# A nanobody against bacterial ribosomal protein uS3

The nanobody covers a stretch of β-strands on uS3, a protein of the bacterial small ribosomal subunit, along with nearby loops and the sides of neighbouring helices. The surface mixes flat, glycine-rich patches with aromatic and charged side chains. All structures and binding effects described here are computed, and none has been measured.

Target sequence: MGQKVNPVAFRLGINKNWKSRWFSKSKYQEFLREDFIIREFLQNKLKKSGLGGIEIERSANSANVIVFSSRPGLIIGRGGSGIEDLRKELKSILIRKLKIDPKSEIKLSVEEIKSPESKASIVAQGIADQLERRMPFRRTIKQSVEKIMQSKDVQGAKVMVGGRLDGNEIARREWTAKGKIPLQTLRANIDYAQATAFTTYGTIGIKVWVYFRDIFEKEIKQQKRPSDN

Starting nanobody: QVQLQESGGGLVQAGGSLRLSCAASGTTISDYAMGWYRQAPGKERELVAGIKDDGRTYYADSVKSRFTISRDNAKNTVYLQMNSLKPEDTAVYYCAAHDPSGLDYDYWGQGTQVTVSS

Folding the sequences together gives this model.
């Protein structure tokens, strides 16, 4: 059953009276500003540390920031001093720019990305970076698919780009794929991500699908012990 | 319904500054890549500046170091600070919210005129 009563209703009174919205939405607006500053700071600071994603979990008086990285040791540092310094700097920035309560708890943790070459988010951002450096799009997407397919756990890969490719006046969608691409997929077997590239002509959208071998089918066979009661 | 509304355009002397604002309604822009475009009469529309959801930015070479794009997700607004303006910057400026696929639905504002007198 869907979650019909959702805390988002307190955040998204956009279709309500604008005057009352200022007062009722202050907590939501503060979270949006905080989230952007957190993401911007970490994106800039961890540029060369294998950053693959940032998740922010919130409670009443705390934010738990989870950094996904292919090189977590570069972020954690010797004896954890690197991540603690990063956390302190982040909190200092939030206090300075947003006047958050100094007693608010900011937690920062790092989780490893073990196979970054087949992580859709890393691949998608890499393609975006190459297109922004004006690399040819066909070669870029073809080489990206080939690199993904080198991983043992990958059975198929697809990369799609859309926009004014090579500056053509008419926007179009182009894709390349290798391996087994199921029409219907179990979500546990697919890693999907999007990214955007800015060019002089506008944007190019990037979509990456990584289809892993059917671990779900193997797990089902292992778990076919009878649930005989 | 999603709407983008630009403001802050006008007439300014060469060397002056303007700040454009783009307020969004009907959606939250926090997940969108946002762009400022311009179109002078008889010319093709060009991307001037862009900002991604994670804060990464893009600037056209003609405006690099003079223009700064920023976003305030709490106000659902994107800004373009334009300094050291030149007559060549005269154009209608448009705000856009970009779908990550590049071919799906994008949202565009109505535009605001910027005129830089010599």

Residues are numbered sequentially along each chain, without an antibody numbering scheme. At the start, the binder's CDR2 lies between the target's helices and its strand residue F198. CDR3 reaches across the strands toward the target's R173, while framework residues meet its Q29, R33 and F36. Each step mutates the best design so far and is compared with it.

## CDR2 and CDR3 across the helices and strands

The first step combines D54E and P100E. In CDR2, D54 grazes the target's F36, R39, E40 and Q43, and in CDR3, P100 lightly touches its Q194, A195, T196 and G205. The variant comes out far behind in the prediction, with no reliable pose. Losing proline may loosen CDR3, and a longer acid at 54 may approach the target's E40, but the two effects cannot be separated.

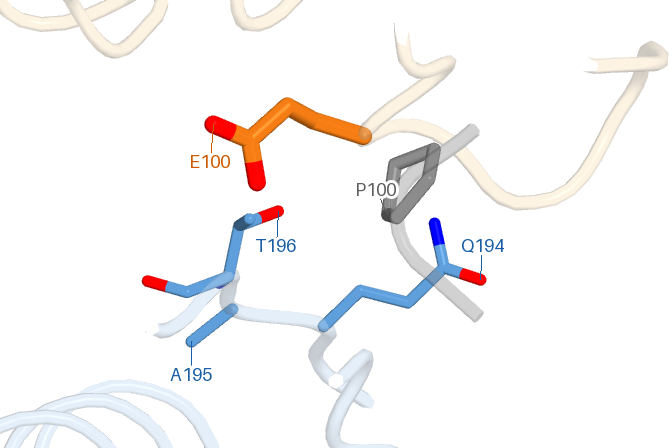
P100E is overlaid on the earlier pose near target Q194, A195 and T196, with the old side chain gray, the new one orange and target residues blue. Here and below, any dashes link polar atoms that lie close in one sampled model; the text counts only contacts that most of the models share.

Next, G50T and G55Y replace two CDR2 glycines, the first just reaching the target's F198 and the second its F36 and E40. In the prediction this pair falls far behind, and its placement is uncertain. Glycine fits tight spaces and unusual backbone angles, so either replacement could crowd or distort the loop.

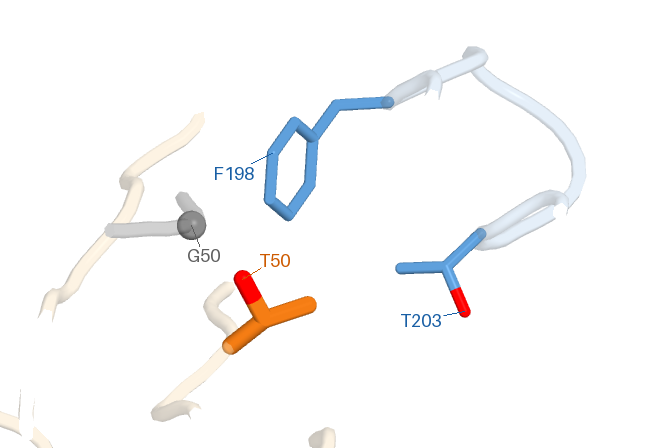
G50T is shown with target F198 and T203.

Y58D and L103V alter two packing residues: Y58 rests on the target's F198, and L103 on its G162, A171, R172 and R173. The result is far behind in the prediction, without a dependable pose. Aspartate gives up an aromatic contact and valine has less reach than leucine, and either loss could matter.

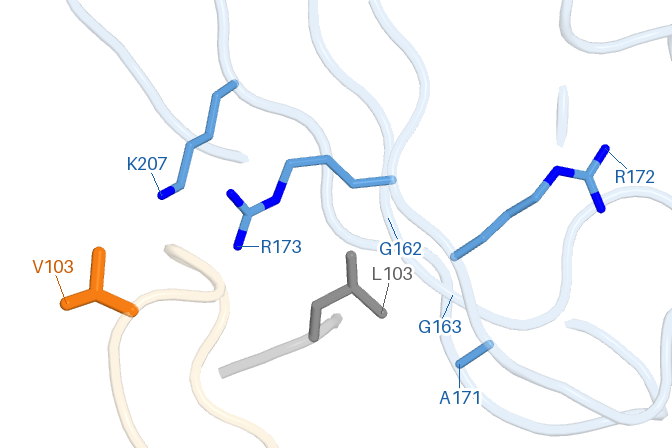
L103V is overlaid on the earlier pose near target G162, A171, R172 and R173.

G26D and G55D add acids at G26, which has no lasting target contact, and G55, which skims the target's F36 and E40. This design comes out behind in the prediction. Neither aspartate holds a contact, and the binder shifts. Its R56 gains a salt bridge to the target's D129 but stops packing on Q125, while its R71 and D72 lose the target's F36 and R33, respectively. Repulsion between the new D55 and the target's E40 may contribute.

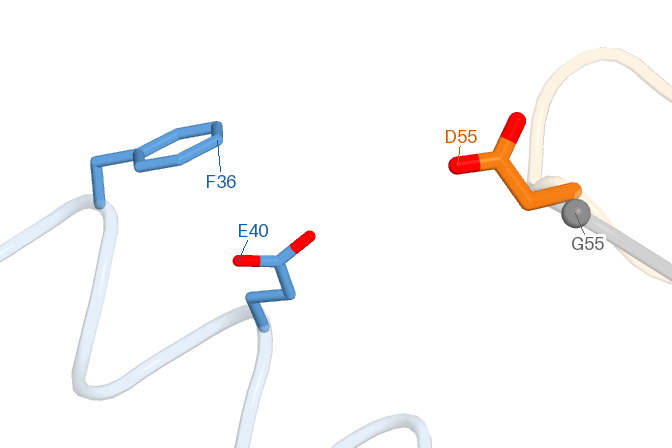
G55D is shown with target F36 and E40.

G50F comes with L103S, changing the glycine beside the target's F198 and the leucine on its G162 and A171 to R173. The prediction puts the variant far behind and finds no convincing pose. A ring may not fit at 50, and serine removes most of the packing surface at 103.

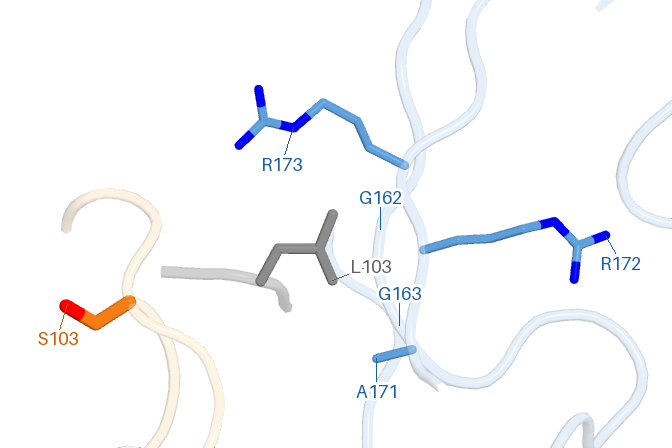
L103S is overlaid on the earlier pose near target G162, A171, R172 and R173.

S101Y is tried alone, at a CDR3 serine that brushes the target's G162 and G205. It lands far behind in the prediction, with no settled binding position. Because this is a single mutation, the loss belongs to the tyrosine, which is probably too bulky so close to the strands.

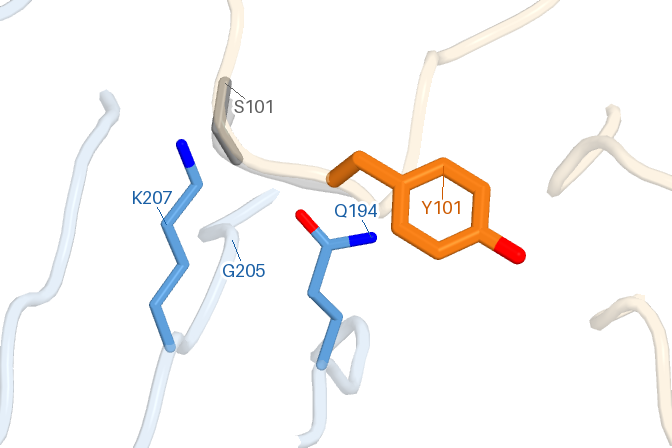
S101Y is overlaid on the earlier pose near target Q194, G205 and K207.

S101V and L103Y change that same serine together with the leucine lying on the target's G162 and A171 to R173. The pair comes out behind in the prediction. No pose is trustworthy enough to read contacts from, though the added bulk may sit poorly on this flat patch.

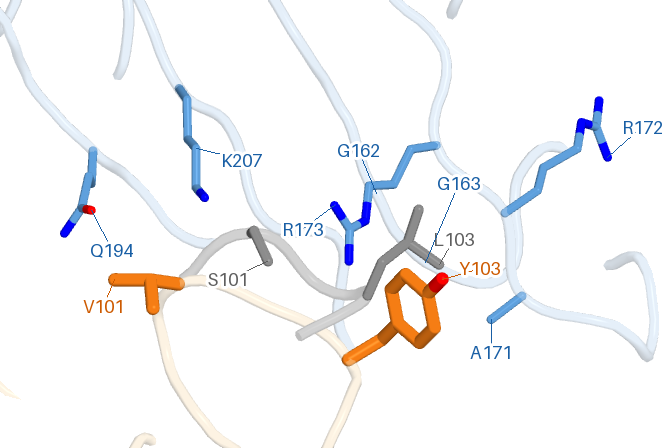
L103Y and S101V are shown with target G162, R173, Q194 and K207.

G50W and G55A return to the glycines that lightly meet the target's F198 and its F36 and E40, respectively. Here the design ends far behind in the prediction, again lacking a reliable pose. Threonine, phenylalanine and tryptophan at 50 have now all accompanied large losses. That suggests little room beside the target's F198, although each came with a second mutation.

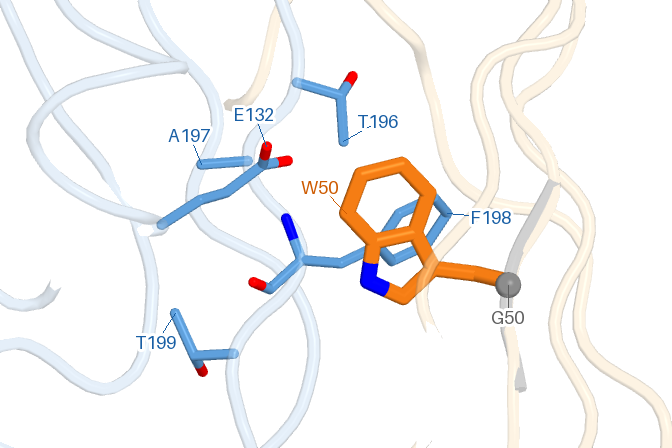
G50W is overlaid on the earlier pose near target E132, T196 and F198.

P100L and S101T change adjacent CDR3 residues, the proline skimming the target's Q194 to T196 and G205, and the serine its G162 and G205. The variant trails far behind in the prediction and cannot be placed with confidence. As with P100E, the loop may miss the backbone restraint that proline provides.

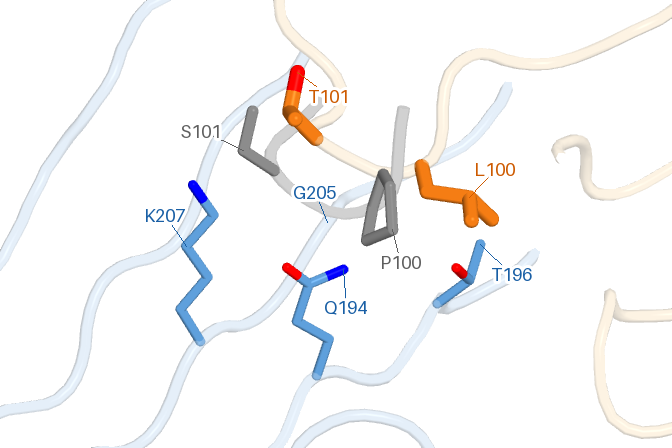
P100L and S101T are shown with target Q194, T196, G205 and K207.

K52M acts alone on a lysine that forms a salt bridge with the target's E132, hydrogen-bonds to the backbone of its T196 and packs on its F198. Methionine comes out far behind in the prediction, leaving no credible pose. It keeps a long nonpolar chain but has no charged tip, so the lysine's polar contacts are probably essential to this placement.

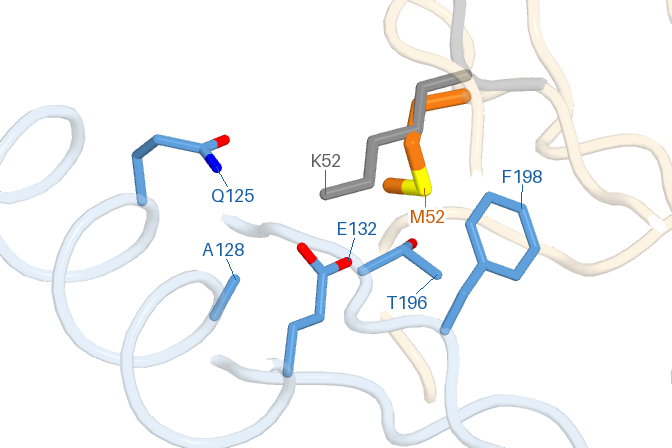
K52M is overlaid on the earlier pose near target E132, T196 and F198.

S101T is next paired with L103D, replacing the serine near the target's G162 and G205 and the leucine on its G162 and A171 to R173. This design comes out about level in the prediction, and the starting sequence is retained. T101 packs on the target's Q194 and K207, and D103 forms a salt bridge with K207. These contacts may offset the lost leucine packing. Threonine can evidently fit at 101, which casts more suspicion on P100L in the earlier pair.

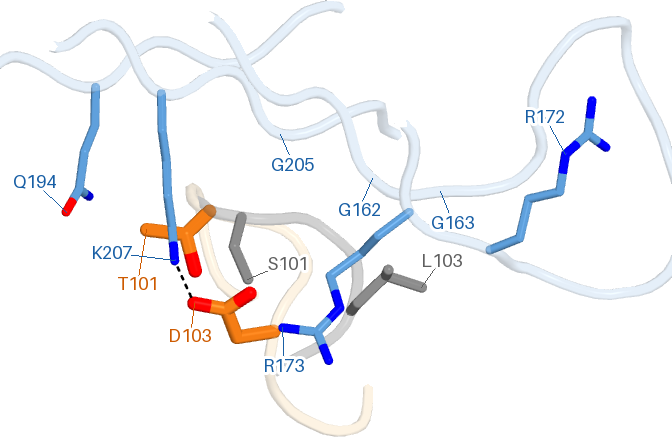
L103D and S101T are shown with target G162, R173, Q194 and K207.

## The strand face from R173 to K207 and its edges

A33N and H98K replace an alanine packed on the target's T196 and F198 and a histidine packed on its T203. The prediction leaves this pair far behind, with an uncertain pose. Asparagine may crowd a snug site, or lysine may bring an unpaired charge into the interface.

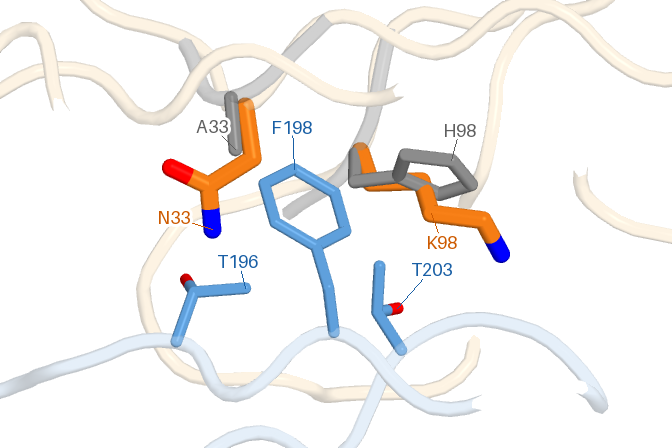
H98K and A33N are overlaid on the earlier pose near target T196, F198 and T203.

L103M changes only the leucine that covers the target's G162 and A171 to R173. It comes out ahead in the prediction and becomes the best design so far. M103 packs on the target's G162 and R173 and makes a backbone hydrogen bond to R173. Its flexible, unbranched chain probably settles against the strands more easily than leucine does.

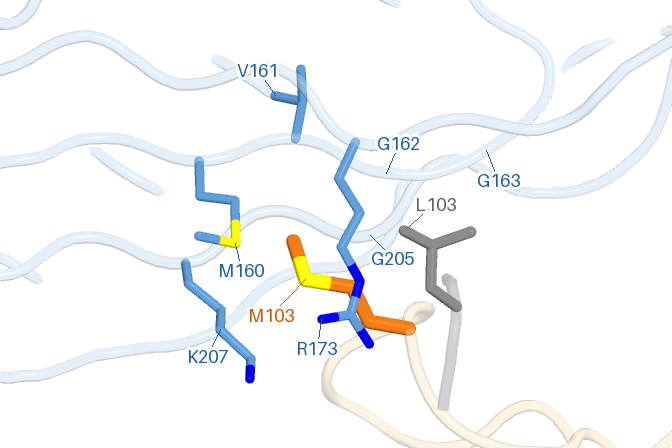
L103M is shown with target M160, V161, G162, R173, G205 and K207.

With M103 in place, G55R and G102R replace glycines that graze the target's F36 and E40 and its G162 and G205, respectively. The variant falls behind in the prediction and is dropped. R55 forms a salt bridge with the target's E40, while R102 finds no steady partner. The pose shifts, giving the binder's S101 and M103 new contacts along the target's G205 to K207. However, its D54 and R56 lose the target's Q43, and its R71 loses F36. The lost helix packing may outweigh the gains.

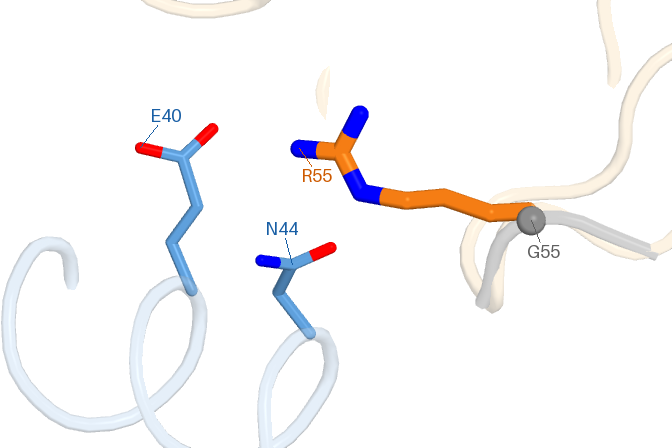
G55R is shown with target E40 and N44, with the old binder overlaid on the new pose.

G26P and D106L change a CDR1 glycine and a CDR3 aspartate, neither in steady contact with the target. Together they come out ahead in the prediction, and both are carried forward. L106 packs on the target's T203, whereas P26 still makes no lasting contact. The binder's Y37 and H98 gain hydrogen bonds to the target's T203 and T196, respectively, and its N73 packs on the target's L32. Leucine plausibly helps seat the binder, although stiffening of CDR1 by proline could also contribute.

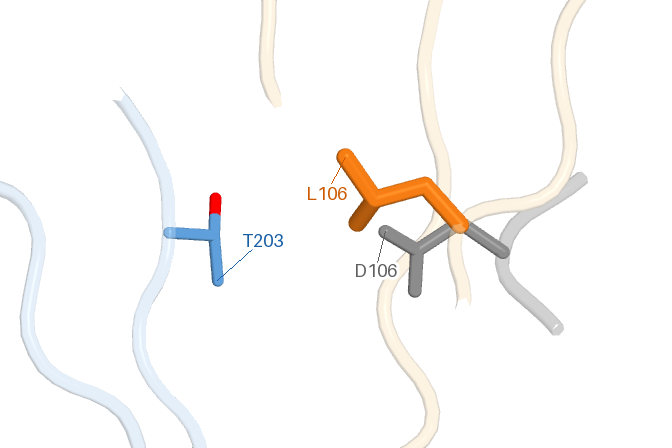
D106L is shown with target T203.

D53T and S101G follow. D53 only grazes the target's F36, and S101 by now makes a backbone hydrogen bond to its K207. The prediction places this variant ahead, so both mutations are kept. The new residues preserve those contacts, while the binder's P100 packs on the target's A195 and its M103 forms a backbone-to-backbone hydrogen bond with the target's G205. Glycine may let CDR3 lie closer to the strand, but its share cannot be separated from that of D53T.

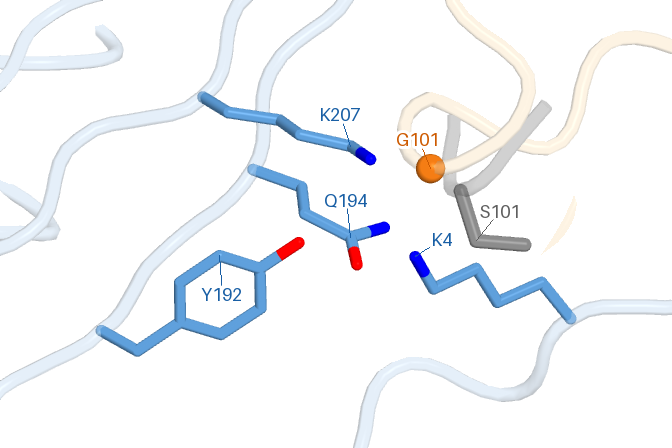
S101G is shown with target Y192, Q194 and K207.

T27K and M103P change a threonine with no steady target contact and the methionine, which now packs on the target's M160, V161, G162, R173, G205 and K207 and hydrogen-bonds to G205. This design comes out far behind in the prediction and is discarded. K27 finds no partner, and P103 only brushes the target's R173. The binder's P100, D104 and L106 also lose their packing on the target's A195, A171 and T203, respectively. Proline is the likelier cause, since it lacks both methionine's reach and a backbone NH to donate.

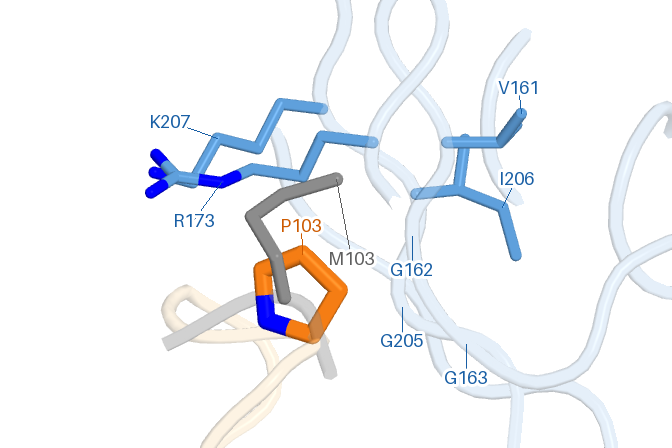
M103P is shown with target V161, G162, R173, G205 and K207.

## The whole interface

The best design overall carries G26P, D53T, S101G, L103M and D106L. It comes out far ahead of the start in the prediction, with a confidently modelled interface.

Final nanobody: QVQLQESGGGLVQAGGSLRLSCAASPTTISDYAMGWYRQAPGKERELVAGIKTDGRTYYADSVKSRFTISRDNAKNTVYLQMNSLKPEDTAVYYCAAHDPGGMDYLYWGQGTQVTVSS

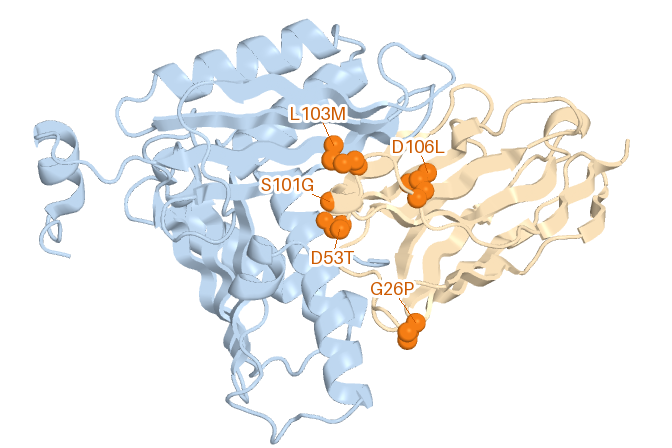
The final complex shows the target in pale blue, the binder in pale orange and the side chains that differ from the start as orange spheres.

The predictions favor a binder that lies close against the strands while keeping hold of the helices. The clearest preferences are lysine at 52, paired with the target's E132 and the backbone of its T196, and a flexible nonpolar methionine at 103, spread over the target's M160 to G162, R173 and G205. Paired mutations give weaker support to proline at 100, glycine at 101 and leucine at 106 against the target's T203.

Around the target's F198, the favored design keeps an aromatic Y58 and small residues at 33 and 50, with H98 bonding to the target's T196 nearby. On the helices, the binder's R56 holds Q43 and Q125, its R71 packs on F36 and its D72 pairs with R33.

The predictions argue against removing the charge at 52, placing tyrosine at 101 and, less directly, placing proline at 103 or enlarging the glycines at 50 and 55. They also suggest that a new salt bridge is a poor trade when the binder shifts and loses packing on the helices.